# Replacements in a minibinder against elongation factor Ts

The target is elongation factor Ts from candidate phyla bacteria, possibly a single domain of it.

Target sequence: MAIKEDIQKLRLLTGAGVMDCKRALEEAGGDFEKAEALVRERGIVIAEKKEGRKTGAGLLKTYMHNNRVGVLLEIRAETDFAVHSEQFQELSHNVAMQIAAMDPKNVDELMEEPYIKDASLTVRDLVKQTMGKVGENITVERFCRYEL

Starting binder sequence: MKFEIFEDGDNIIVVVKVDSREELMKALEEVPKMGKEFRDSKRSLNVWIKFGKDILAITFNKEGRKIKATENDDFKKVLKELEKEGWRFRFIV

In silico complex, binder last:
Amino acid sequence: MAIKEDIQKLRLLTGAGVMDCKRALEEAGGDFEKAEALVRERGIVIAEKKEGRKTGAGLLKTYMHNNRVGVLLEIRAETDFAVHSEQFQELSHNVAMQIAAMDPKNVDELMEEPYIKDASLTVRDLVKQTMGKVGENITVERFCRYEL
Amino acid sequence: MKFEIFEDGDNIIVVVKVDSREELMKALEEVPKMGKEFRDSKRSLNVWIKFGKDILAITFNKEGRKIKATENDDFKKVLKELEKEGWRFRFIV
Repeated sequence: MAIKEDIQKLRLLTGAGVMDCKRALEEAGGDFEKAEALVRERGIVIAEKKEGRKTGAGLLKTYMHNNRVGVLLEIRAETDFAVHSEQFQELSHNVAMQIAAMDPKNVDELMEEPYIKDASLTVRDLVKQTMGKVGENITVERFCRYEL
Repeated sequence: MKFEIFEDGDNIIVVVKVDSREELMKALEEVPKMGKEFRDSKRSLNVWIKFGKDILAITFNKEGRKIKATENDDFKKVLKELEKEGWRFRFIV
């Protein structure tokens, strides 16, 4: 009873499949925070296996804050299917927003920043988690940021 | 001291750039006041204090407080004071 509710909550938080969430909860002995960490770590491991694959598709994402900060971000995946996914679109938005908020000097600095919506993750962790969900390599290529 | 506020769904992000220890201490006095309003909310308040290259991040939500900081002598001193008040930290390496 409680485990079914926890599975649904974990799915909503992580985007993982029902069986992956169920296994994580069982391995964590019902400890929700431990299960969440397991699901996220497994996504990172999957992403690491995909690093190095060519990312020929992508999009340019814009973010404008109060007409005073503007960001243009180039972010890529292997195929247009991944690019059009909800997960990739949300990642692109969140990374562009991160750049607007934190003014990183370059991509290397951006990737190591704590994520503005969850400081327990770096931006690199966020990208790897998305790679695990979409099943493709994702690269943050370049960006520019203007501020009045 | 400038505050930039970003809102995205249930996340509110406040970014504060400070240029001195005095501004840092003033910002830190305001953080608990901001956080009071988020203790029982489904929304999250994420406060980011930048002091040069150094970052102090504080998240308030119904699950409690989470703090991350880069290494900085002024941050370390302030964080020690906050630890005495029951705050918990993880440092960003």

All structures and binding outcomes here are computed predictions, with no affinity measurements behind them.

## I13W

Binder I13, on strand 2, rests against I116 in a target loop. Relative to the starting design, which is the first reference, tryptophan here is expected to hurt binding.

W13 reaches target M97, I116 and K117 and hydrogen-bonds to the I116 backbone. Binder V15 and K50 also gain contacts, but binder D8, N11 and N46 all stop packing against target K117. The bulky ring may crowd the residues that normally surround that lysine. The reference stays.

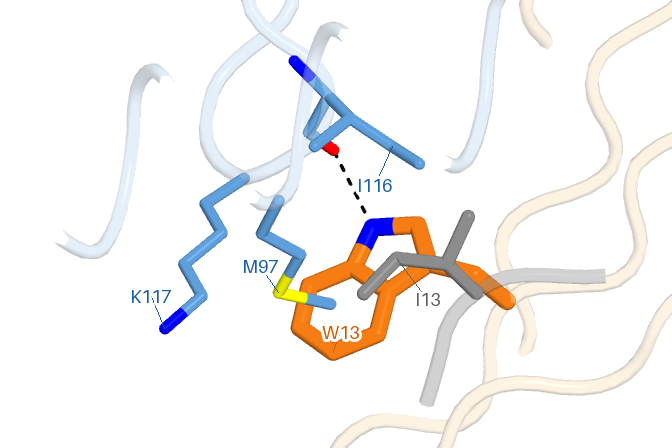
I13W, with the old side chain in gray, the new one in orange and target M97, I116 and K117 in blue. Dashes in these pictures mark polar contacts in a single prediction; only those that persist from model to model count as bonds in the text.

## D8N

On strand 1, binder D8 lies against target H93, M97 and K117, forming a hydrogen bond with the histidine and a salt bridge with the lysine. Its replacement by asparagine is expected to hurt and is not kept.

N8 touches and hydrogen-bonds to K117 but loses H93 and M97, while binder N11 and N46 lose their packing with K117. The two side chains are almost the same size, so the negative charge is probably what organizes this patch.

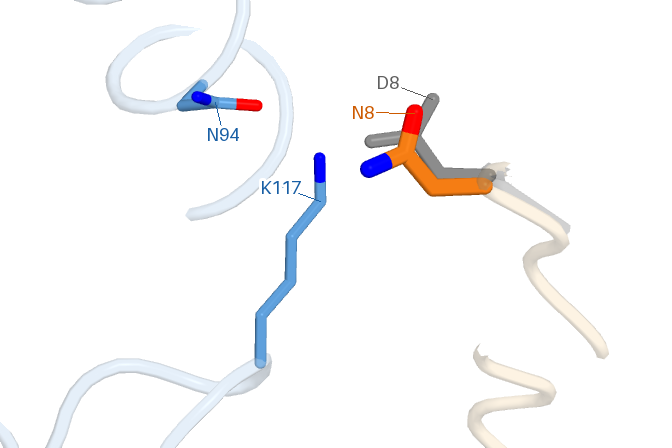
D8N near target N94 and K117, with the old binder superimposed on the new pose.

## F6L

Binder F6, also on strand 1, spans target strand residues Y63 and H65 and helix residues M97, A100 and A101. The leucine mutant is expected to hurt binding, so phenylalanine stays.

L6 retains Y63, M97 and A101 but misses H65 and A100. Leucine is hydrophobic too, yet it seems to lack the broad, flat face needed to cover this surface.

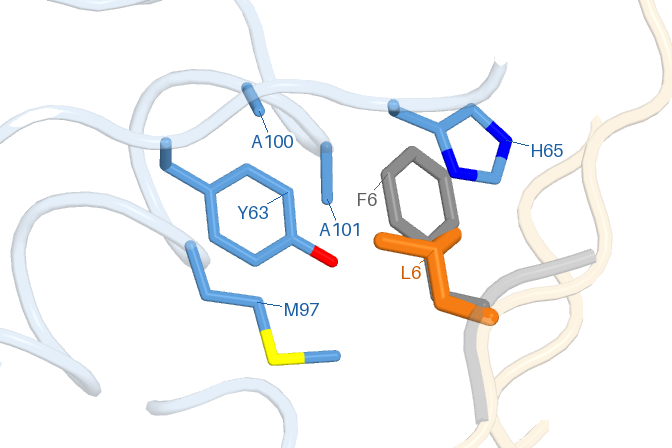
F6L with target Y63, H65, M97, A100 and A101.

## K50E

From strand 3, binder K50 lies along target M102 and hydrogen-bonds to its backbone. Reversing the charge is expected to hurt, and the reference is unchanged.

E50 only grazes M102, and binder W48 loses target A119. Glutamate is shorter than lysine and cannot donate a hydrogen bond to a backbone carbonyl. Nearby target D103 may also disfavor another acid.

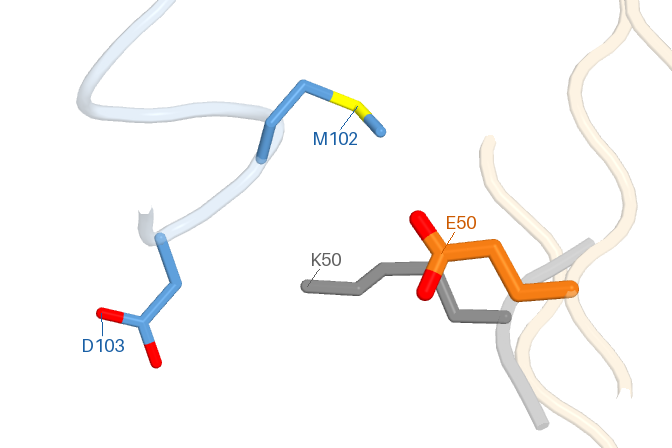
K50E beside target M102 and D103.

## P32V

Binder P32 sits in helix 1 and has no consistent contact with the target. Valine is expected to help by a large margin, and this mutant becomes the reference.

V32 makes no consistent contact either. Elsewhere, binder I92 picks up target A119 and binder N46 eases away from target K117, shifts that hardly explain so large a gain. Proline lacks the amide hydrogen used in helical hydrogen bonding, so removing it may steady the helix and the fold that presents the binding strands.

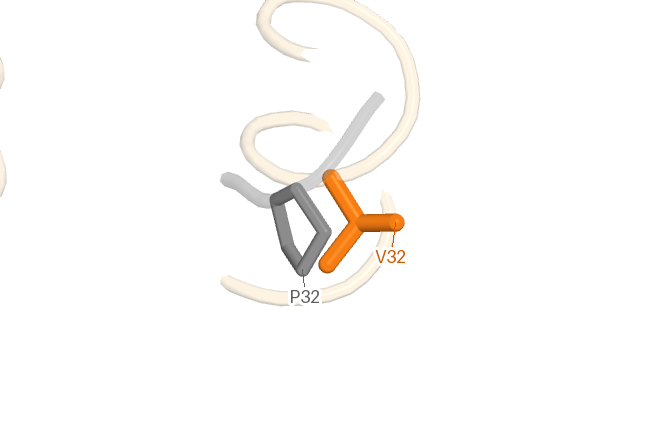
P32V, with no target residue close enough to be drawn.

## N46Q

In the new reference, binder N46 on strand 3 just brushes target I116 and K117. Lengthening it to glutamine is expected to hurt.

Q46 meets K117 and hydrogen-bonds to its backbone, but binder D8 no longer packs against target H93. The longer polar side chain may win its bond at the cost of the fit around D8. The replacement is dropped.

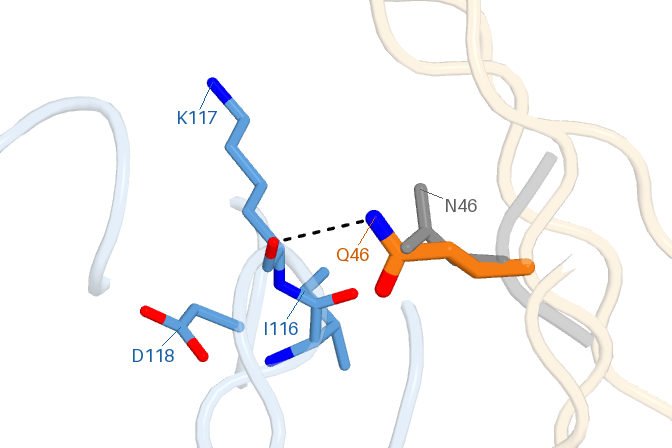
N46Q near target I116, K117 and D118.

## A57T

Binder A57, on strand 4, makes only glancing contact with target loop residue A119. Threonine is expected to hurt severely, so the reference stands.

T57 is just as marginally in touch with A119, and the contacts offer no explanation. One possibility is that the site has little room for anything larger than alanine.

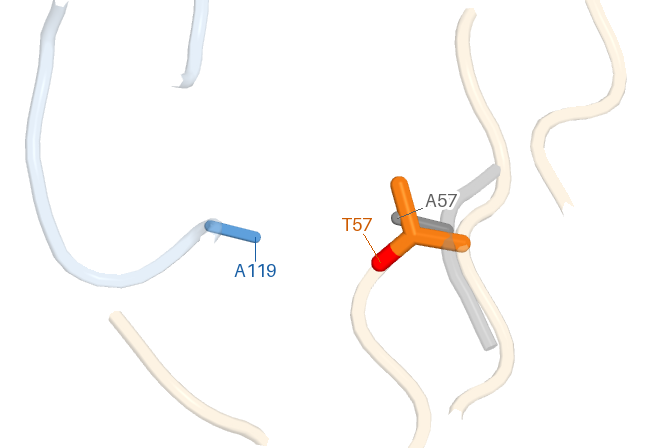
A57T next to target A119.

## N46I

This mutant puts isoleucine in place of binder N46, at the fringe of target I116 and K117. It is expected to make no real difference and is not carried forward.

I46 settles against K117, and binder D8 loses its packing with target H93. Since glutamine causes the same loss and fares worse, that contact alone cannot account for both outcomes. Isoleucine may compensate better through nonpolar contact with the lysine's carbon chain.

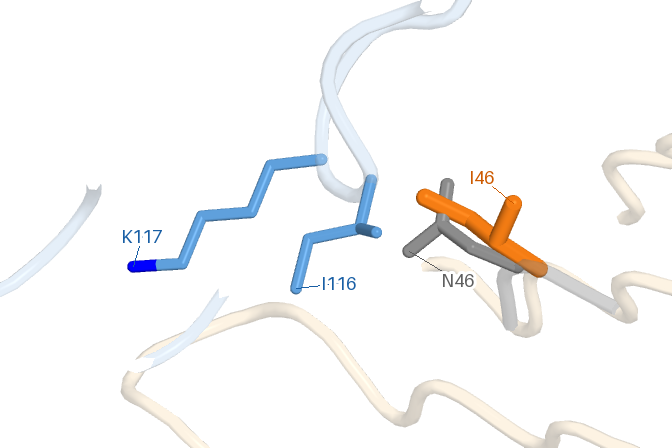
N46I with target I116 and K117.

## E4Q

Binder E4, on strand 1, hydrogen-bonds to target H65 and forms a salt bridge with target R68. With glutamine, predicted binding is about the same.

Q4 gives up both interactions and hydrogen-bonds to target E147, while binder I5 gains a backbone hydrogen bond to H65. This region appears to accept alternative polar pairings, making the salt bridge dispensable. The reference keeps E4.

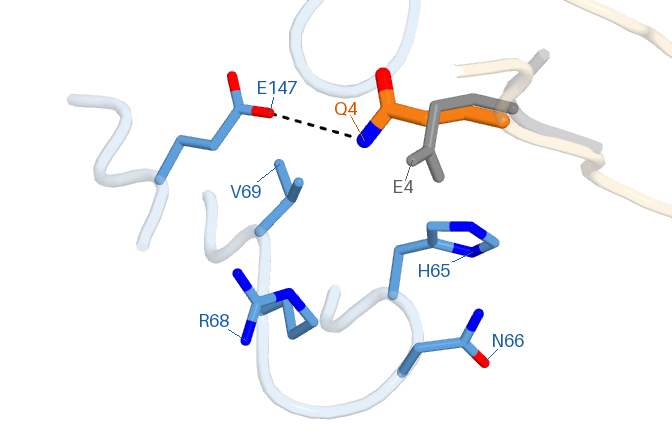
E4Q among target H65, N66, R68, V69 and E147.

## W48I

Binder W48, on strand 3, covers target M102 and loop residues P114, Y115, I116 and A119, and hydrogen-bonds to the I116 backbone. Isoleucine is expected neither to help nor to hurt.

I48 retains only M102 and I116. Binder K50 loses its packing with M102 and binder I92 loses A119, but binder N46 closes in on I116 and K117, and binder E4 on target H65. A smaller hydrophobic residue may suffice when its neighbors take up the slack. With nothing gained, W48 stays.

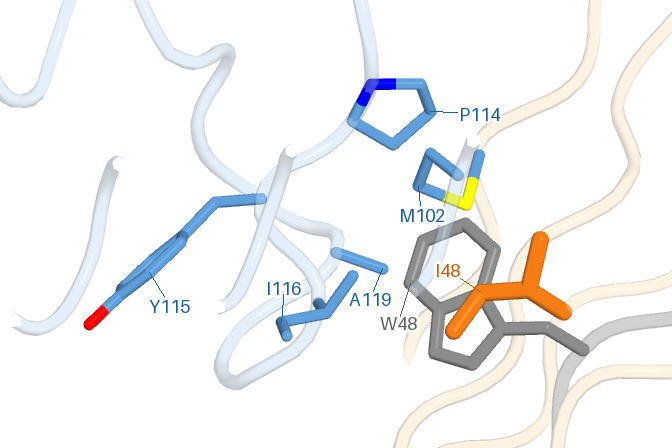
W48I against target M102, P114, Y115, I116 and A119.

## K68V

On strand 5, binder K68 touches target A119 and hydrogen-bonds to its backbone. Predicted binding is essentially unchanged by valine, and the replacement is set aside.

V68 keeps the A119 contact without the hydrogen bond, and binder I92 shifts from A119 to target P114. The bond probably adds little, perhaps because water can readily take its place.

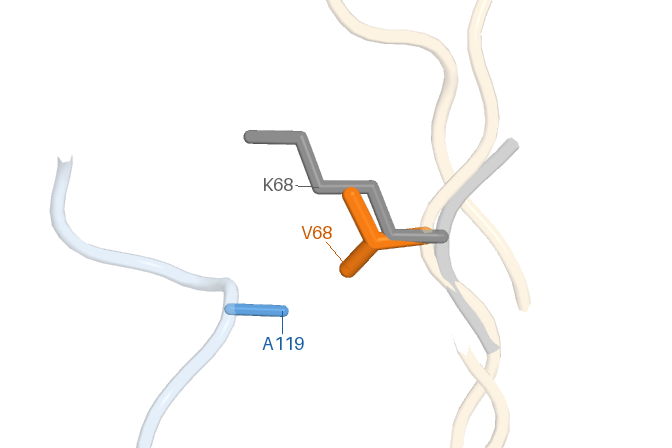
K68V beside target A119.

## N11R

Binder N11, on strand 2, sits against target K117. Arginine is expected to hurt badly, leaving the reference as it is.

R11 still touches K117, placing one positive side chain against another. Binder D8 loses its hydrogen bond to target H93 and its packing with H93 and M97. Binder E4 also comes close to the like-charged target E147, although binder V15 gains target A101 and binder K17 forms a salt bridge with target D103. Repulsion from K117, and perhaps competition for D8, could explain the damage.

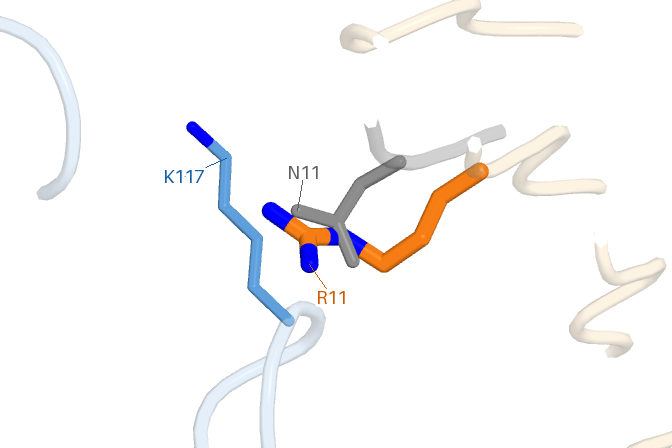
N11R next to target K117.

## F6L with V32 in place

Binder F6 still contacts target Y63, H65, M97, A100 and A101 in the reference carrying P32V. On this background, leucine is expected to hurt greatly and is again discarded.

L6 holds Y63, H65 and M97 but loses both alanines. In both leucine mutants, part of the patch goes uncovered, including A100, which suggests that the ring's reach from target strand to target helix matters.

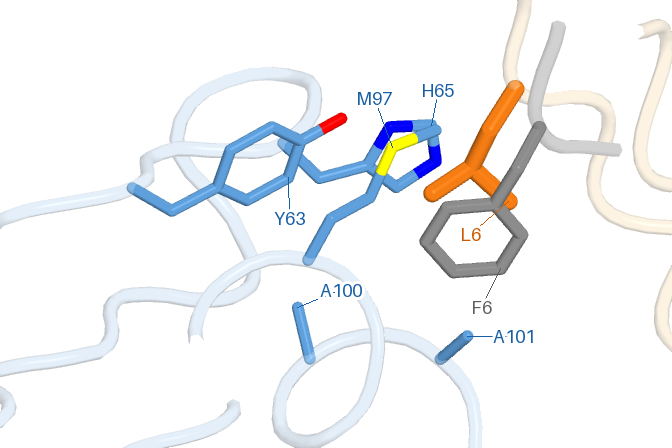
F6L with target Y63, H65, M97, A100 and A101.

## K50A

Here alanine replaces binder K50, which touches target M102 and bonds to its backbone. The replacement is expected to hurt, so lysine remains.

A50 has no lasting contact with the target. Because a neutral residue also does poorly, repulsion is not needed to explain the glutamate result. The shared loss is lysine's long reach and its hydrogen bond to M102.

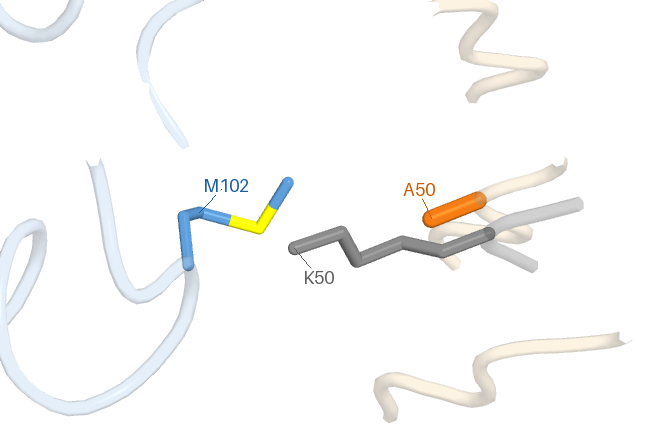
K50A near target M102.

## A57H

Histidine replaces binder A57, which lies just within reach of target A119. This mutant is expected to hurt and is not retained.

H57 makes firmer contact with A119, but binder K68 and I92 stop packing there, and binder D8 stops packing against target H93. Binder K2 and V15 gain contact with target R68 and A101, respectively. Histidine may simply displace its neighbors from A119. Both replacements at 57 point toward alanine, though size alone cannot explain why the smaller threonine fares worse.

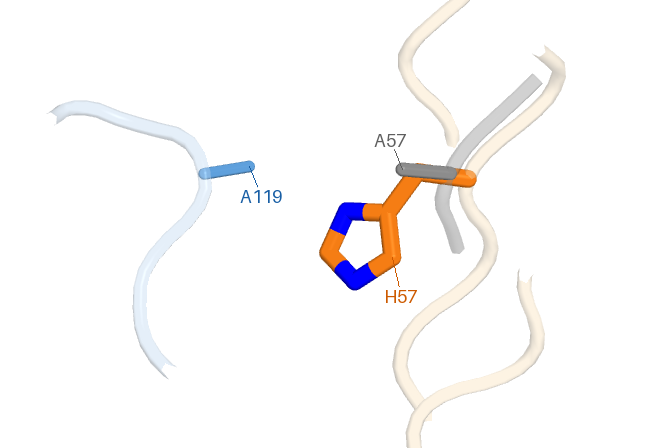
A57H next to target A119.

## N11Y

Tyrosine replaces binder N11, whose contact is with target K117. The mutant is expected to help and becomes the reference.

Y11 also lies against K117, and binder N46 now hydrogen-bonds to the backbone of target I116 and K117. An uncharged aromatic ring can offer a lysine a broad surface without the repulsion that arginine brings. That fit may position the target loop for the N46 bonds.

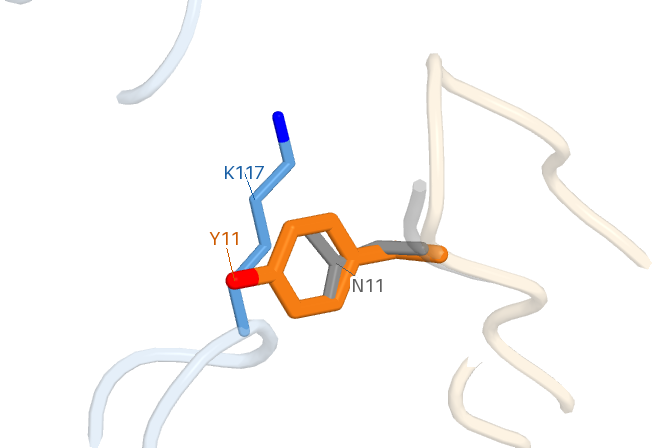
N11Y against target K117.

## P32V+N11Y

The best design overall carries P32V+N11Y. It is predicted to bind far better than the starting design, and its modelled interface is a confident one.

Final binder sequence: MKFEIFEDGDYIIVVVKVDSREELMKALEEVVKMGKEFRDSKRSLNVWIKFGKDILAITFNKEGRKIKATENDDFKKVLKELEKEGWRFRFIV

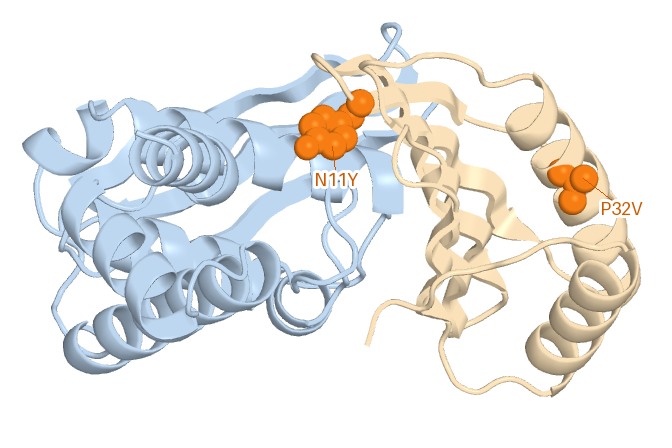
The final complex, with the target in pale blue, the binder in pale orange and the side chains that differ from the start as orange spheres.

## What this target wants from a binder

The predictions favor a binder sheet that covers the target patch of Y63, H65, M97, A100 and A101 and the loop from P114 to S120. Phenylalanine at binder position 6 serves the first patch better than leucine. Around target K117, they favor an acid at binder position 8, an uncharged aromatic at 11 and isoleucine over tryptophan at 13. Binder N46 can then bond to the loop backbone, while lysine at binder position 50 reaches the backbone of target M102.

Other binder positions appear more forgiving. In the single replacements tested, 48 accepts isoleucine as well as tryptophan, 46 accepts isoleucine, 4 accepts glutamine and 68 accepts valine. Away from the interface, valine is strongly favored over proline at 32, probably through its effect on the fold.

The changes predicted to weaken binding include adding a positive charge beside target K117, neutralizing binder D8, replacing binder K50 with a shorter residue, lengthening binder N46 to glutamine and enlarging binder A57. In these models, a new contact often brings no benefit when neighboring residues lose theirs.